Scientist: The target is a universal stress protein from Lactobacillaceae, possibly just one domain of it. Our binder is a 65-residue minibinder.

Target sequence: MPSRYTNILVPVDSSDAAQAAFTEAVNIAQRHQANLTALYVVDDSAYHTPALDPVLSELLDAEAAHAKDAMRQRQQFVATTSAPNLKTEISYGIPKHTIEDYAKQHPEIDLIVLGATGTNSPHRVAVGSTTSYVVDHAPCNVIVIR

Starting binder: LEFREPNEEDQEAEDAAYESYRETGTLNLDLFSNLPDPDAIMVGPDPDADDEDAPLIRFYFYRRR

Where does it sit?

Colleague: Along the target's last strand, Val142 to Ile145, and the terminal Arg146. Nearby are the target's N-terminus, its Arg124 to Val127 loop, and helix residues Glu24, Val135 and Asp136. All structures and binding effects here come from computer prediction, not measurement.

Scientist: Each step mutates the best binder so far, the parent sequence. Should Asp30→Glu with Pro38→Leu be avoided?

Colleague: No, the pair boosts predicted binding and is carried forward. In the binder's second helix, Asp30 hydrogen-bonds to the target's Val127 backbone, whereas the longer Glu30 rests against Ala126 and Val127. In the following loop, Leu38 only grazes the target's Arg146, losing proline's backbone hydrogen bond. Either mutation could account for the gain.

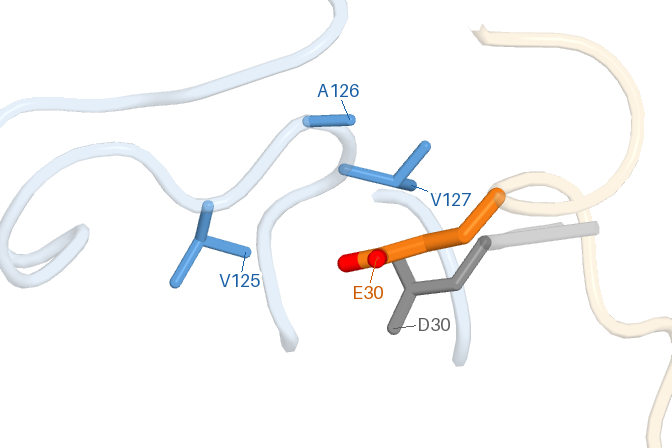
Asp30→Glu beside target Val125, Ala126 and Val127, with the old side chain gray, the new one orange and target residues blue. In every panel, a dashed line is a polar contact in that particular model; the text goes by what most predictions agree on, which may be fewer bonds.

Scientist: Can I order Thr26→Ser with Ile41→Glu without worrying about losing binding?

Colleague: No, predicted binding drops sharply, and no reliable pose emerges. The binder's loop residue Thr26 only brushes the target's Asp136, while Ile41, in its first strand, pairs backbones with target Val144. A charge in that hydrophobic setting may be costly, though the mutations aren't separated.

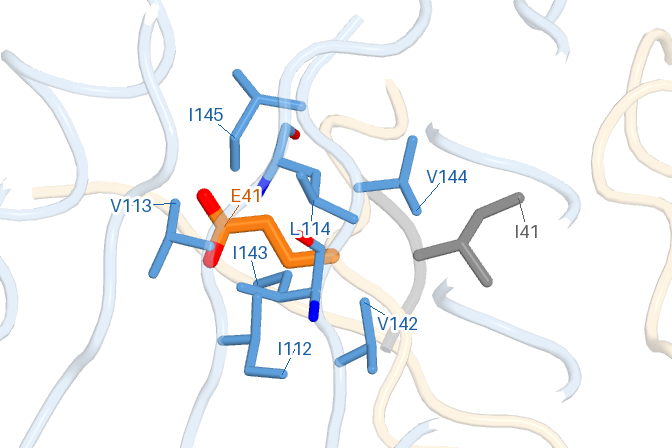
Ile41→Glu, overlaid on the parent's pose, near target Ile112 to Leu114 and Val142 to Ile145.

Scientist: Is the Leu38→Gly, Ile41→Val variant a poorer binder than the parent sequence?

Colleague: Yes, it is predicted to be poorer. Val41 keeps the backbone bond to target Val144, and Gly38 still grazes Arg146, but the binder's Glu30 leaves target Ala126 and Val127. Smaller side chains may support the binder's shape less well.

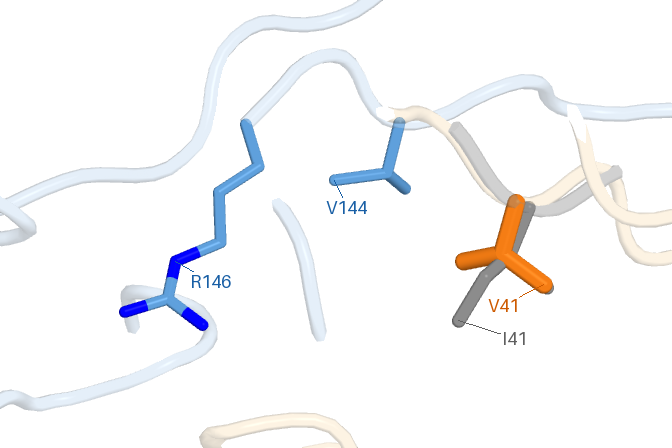
Ile41→Val near target Val144 and Arg146.

Scientist: Is Leu27→Arg with Glu30→Leu a favourable change?

Colleague: It is neutral in the model, so the parent sequence stays. In the binder's loop, Arg27 keeps the backbone bond to target Asp136, and also lies against Val135 and hydrogen-bonds to its backbone. Leu30 touches target Val127 but loses Ala126. Gains and losses may cancel.

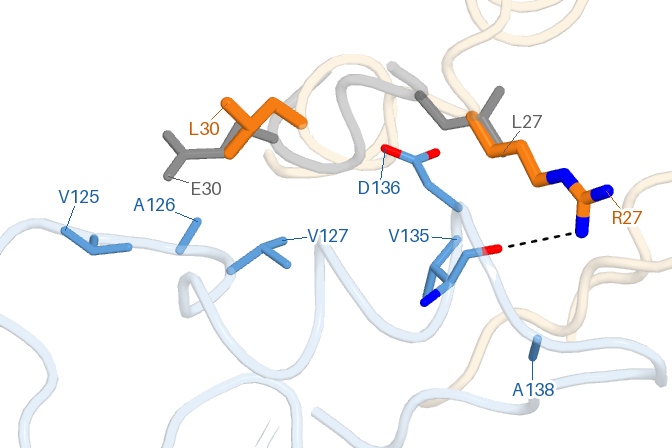
Leu27→Arg and Glu30→Leu with target Val125 to Val127, Val135, Asp136 and Ala138.

Scientist: Should Thr26→Lys with Ala40→Phe be avoided?

Colleague: Yes, computed binding falls steeply, leaving no trustworthy pose. The binder's Ala40, in the first strand, nestles against target Ile143 and Ile145, where a ring may not fit. Lys26, replacing a light touch on target Asp136, could also contribute.

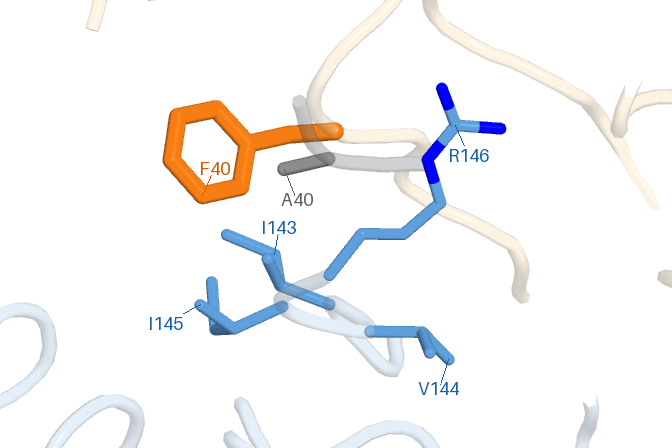
Ala40→Phe beside target Ile143 to Arg146.

Scientist: Can I safely order Leu38→Val?

Colleague: No, binding is expected to drop. Val38 makes a backbone hydrogen bond to target Arg146, which Leu38 hardly reaches, so the contacts don't explain the loss.

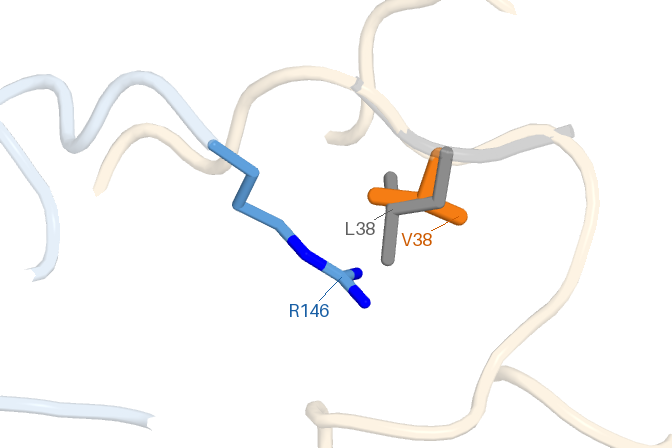
Leu38→Val beside target Arg146.

Scientist: Does Ser33→Pro with Tyr62→Phe make a poorer binder?

Colleague: Yes, far poorer by prediction, with no dependable pose. The binder's Ser33 makes a backbone bond to target Arg146, and proline, lacking an amide hydrogen, could distort its helix. Tyr62, in the binder's second strand, lies against target Met1 and Ile143, and phenylalanine removes its hydroxyl. Either could matter.

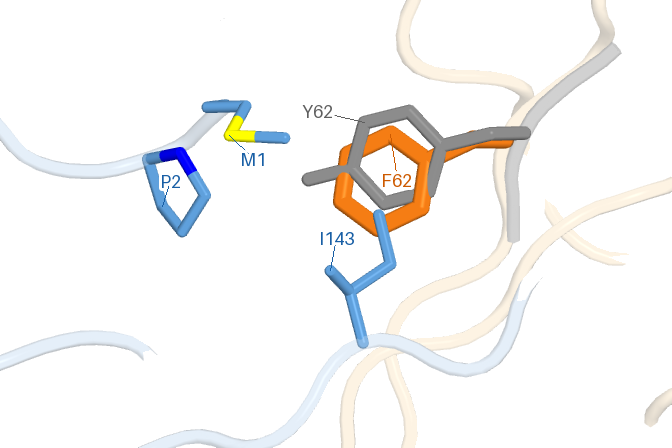
Tyr62→Phe, overlaid on the parent's pose, near target Met1, Pro2 and Ile143.

Scientist: Is Leu1→Gly favourable?

Colleague: No, the prediction is unfavourable. The binder's terminal leucine leans on target Glu24, while glycine instead makes a backbone bond to Arg31. That apparently doesn't replace the side-chain packing.

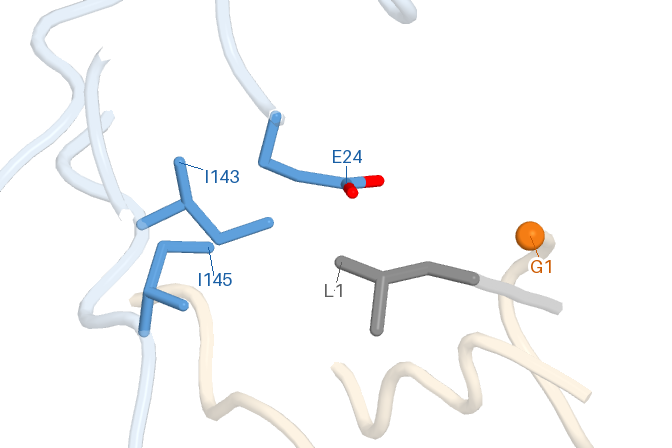
Leu1→Gly with target Glu24, Ile143 and Ile145.

Scientist: Should I avoid Leu38→Arg with Tyr62→Asp?

Colleague: Yes, modelled binding drops heavily and the pose becomes uncertain. Arg38 would bring positive charge near the target's Arg146, and Asp62 would replace the ring covering target Met1 and Ile143 with a small acid. Both are plausible liabilities.

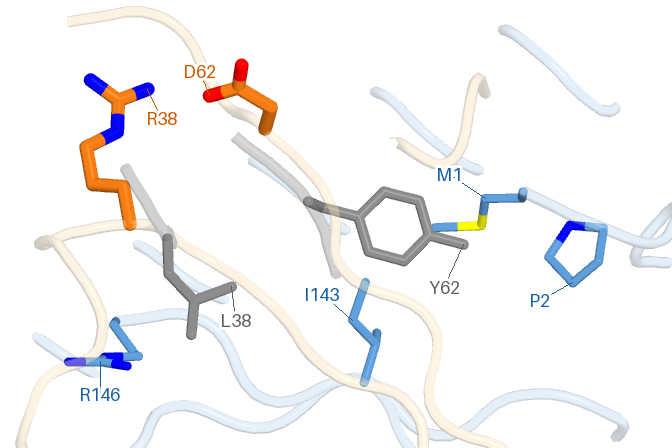
Leu38→Arg and Tyr62→Asp, overlaid on the parent's pose, with target Met1, Pro2, Ile143 and Arg146.

Scientist: Can I order Ser33→Leu with Met42→Glu without losing binding?

Colleague: Yes, predicted binding improves, and both join the parent sequence. Leu33 keeps the backbone bond to target Arg146 and adds nonpolar contact with Val125, Ala126 and Val127. In the first strand, Glu42 gives up methionine's contact with target Met1 and Pro2, stays against Asn141 and Ile143, and hydrogen-bonds to Tyr5 and Asn141. Each seems to suit its surroundings, but neither is tested alone.

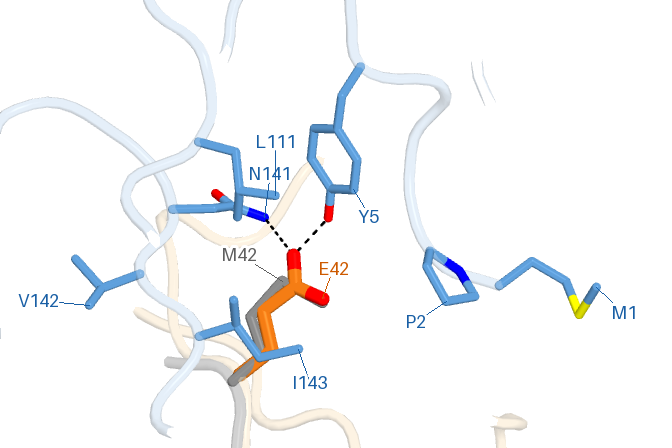
Met42→Glu among target Met1, Pro2, Tyr5, Leu111 and Asn141 to Ile143.

Scientist: Is the Thr26→Ile, Ala40→Gln variant a poorer binder?

Colleague: Yes, much poorer in the model, which finds no convincing pose. The binder's Thr26 now rests on target Asp136, and isoleucine removes its hydroxyl. Gln40 would push a longer, polar group against target Ile143 and Ile145. Crowding at position 40 is again a possibility.

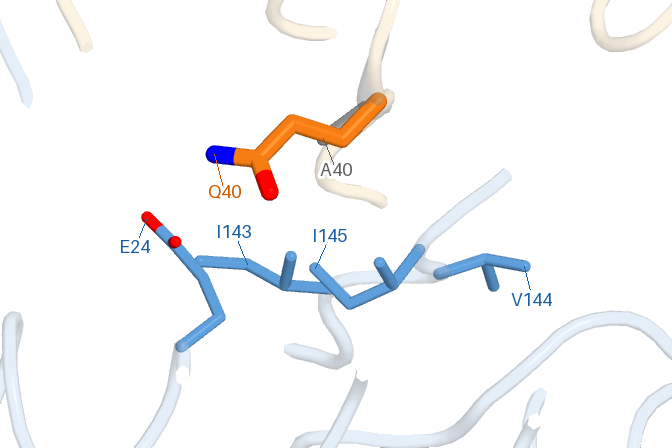
Ala40→Gln near target Glu24 and Ile143 to Ile145.

Scientist: Would Leu38→Ala be favourable?

Colleague: No, it is predicted to be unfavourable. Both residues make a backbone bond to target Arg146 here, though the binder's Leu27 slips off target Val135. Since valine also fares worse, leucine may help indirectly by shaping the loop.

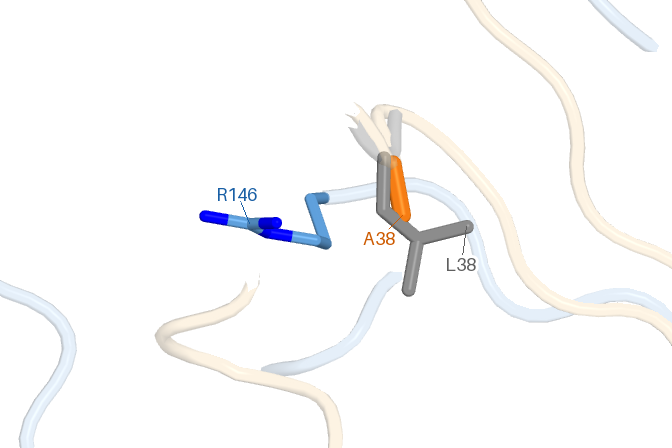
Leu38→Ala beside target Arg146.

Scientist: Should Thr26→Tyr with Tyr60→Arg be avoided?

Colleague: Yes, computed binding drops. Tyr26 touches target Asp136 as threonine does. In the binder's second strand, Tyr60 covers target Met1 and Pro2, whereas Arg60 just skims Pro2. The lost aromatic packing may contribute.

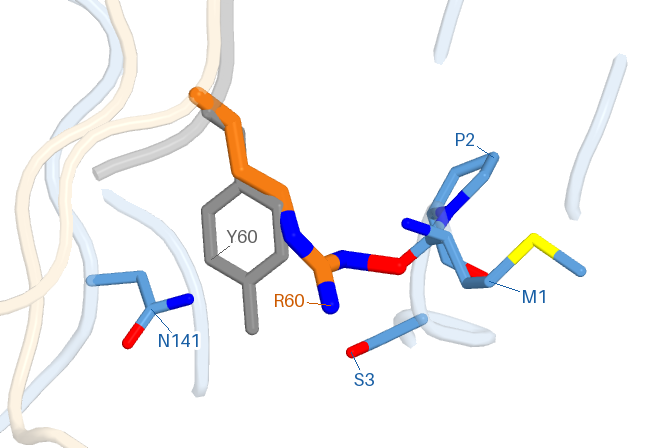
Tyr60→Arg near target Met1, Pro2, Ser3 and Asn141.

Scientist: Can I order Leu27→Val without worrying?

Colleague: Yes, binding is predicted to improve, and Val27 is carried forward. Like leucine, it sits against target Val135 and makes a backbone bond to Asp136. The unchanged contacts leave the gain unexplained, although the shorter, branched side chain might steady the loop.

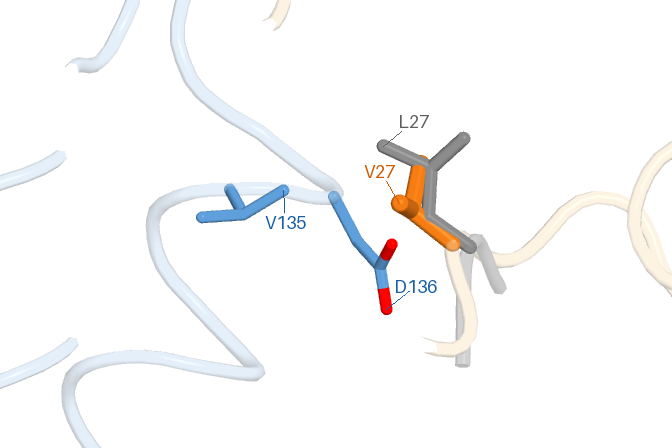
Leu27→Val beside target Val135 and Asp136.

Scientist: Does Tyr60→Arg on its own make a poorer binder?

Colleague: Yes, poorer by prediction. In this parent sequence Tyr60 has no persistent target contact, and Arg60 merely brushes target Ser3, Tyr5 and Asn141. Lost target packing therefore can't be the whole explanation, and the ring may support the binder's own sheet.

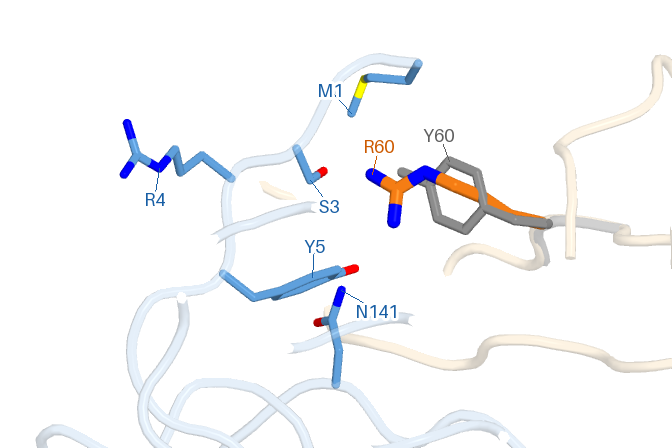
Tyr60→Arg near target Met1, Ser3, Arg4, Tyr5 and Asn141.

Scientist: Is Ala40→Gly with Arg64→Lys favourable?

Colleague: It is predicted to be neutral, and neither is kept. Gly40 gives up alanine's packing on target Ile143 and Ile145, only skimming the strand. Near the binder's C-terminus, Lys64 loses arginine's salt bridge to target Glu24, while the binder's Leu1 gains a backbone bond there. Neither lost contact seems essential.

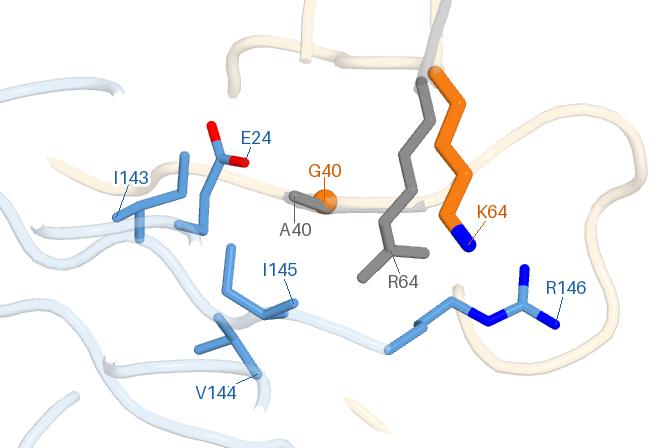
Ala40→Gly and Arg64→Lys with target Glu24 and Ile143 to Arg146.

Scientist: Should Ala40→Leu with Tyr62→Phe be avoided?

Colleague: Yes, predicted binding drops sharply. Leu40 keeps contact with target Ile143 and Ile145 and reaches Glu24, but the binder's Leu1 loses Glu24, and Phe62 lacks tyrosine's steady contact with Ile143. Extra bulk may displace its neighbours, though the missing hydroxyl could matter too.

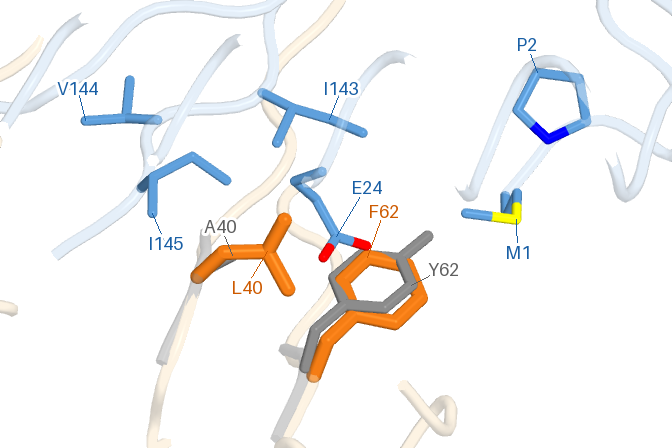
Ala40→Leu and Tyr62→Phe with target Met1, Pro2, Glu24 and Ile143 to Ile145.

Scientist: Can I order Phe32→Val without losing binding?

Colleague: No, the model expects weaker binding. Phe32, in the binder's second helix, only grazes target Arg146, and valine makes no lasting contact. However, the binder's Leu33 loses target Val125 and Val127, suggesting that the ring helps position the helix.

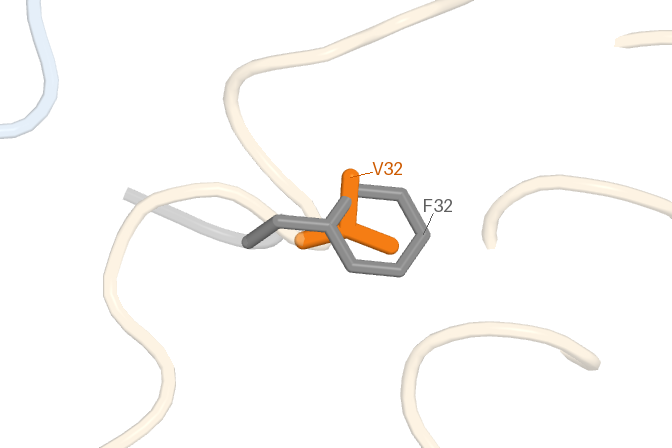
Phe32→Val, with no target residue close enough to be drawn.

Scientist: Which design comes out best overall?

Colleague: The one carrying Leu27→Val, Asp30→Glu, Ser33→Leu, Pro38→Leu and Met42→Glu. Its interface is confidently modelled, and its predicted binding is far better than the starting binder's.

Final binder: LEFREPNEEDQEAEDAAYESYRETGTVNLELFLNLPDLDAIEVGPDPDADDEDAPLIRFYFYRRR

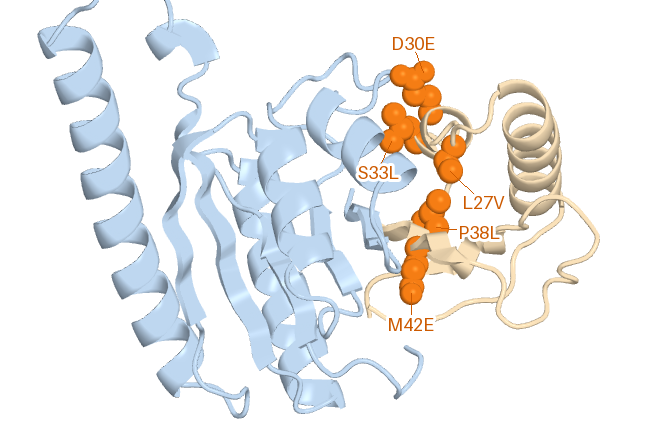
The final complex, with the target pale blue, the binder pale orange and side chains that differ from the start as orange spheres.

Scientist: So what does this target want from a binder?

Colleague: The predictions favour a paired strand, with binder Asp39, Ile41 and Val43 bonding through their backbones to target Arg146, Val144 and Val142. Along it, they favour a small residue at 40, isoleucine at 41, and glutamate at 42 facing target Tyr5 and Asn141. Beside it, binder Val27, Leu29, Glu30 and Leu33 cover target Val135 and the Val125 to Val127 loop, largely through nonpolar contact. The evidence for positions 30, 33 and 40 to 42 comes only from paired mutations.

They also favour keeping the binder's Leu1, Phe32, Leu38 and Tyr60, since replacing each alone weakens modelled binding, even where direct contact is sparse. Bulk at 40, charge at 41, proline at 33 and replacements for Tyr62 all appear in pairs predicted to bind far worse, so they are best avoided, though none is individually shown to be the cause.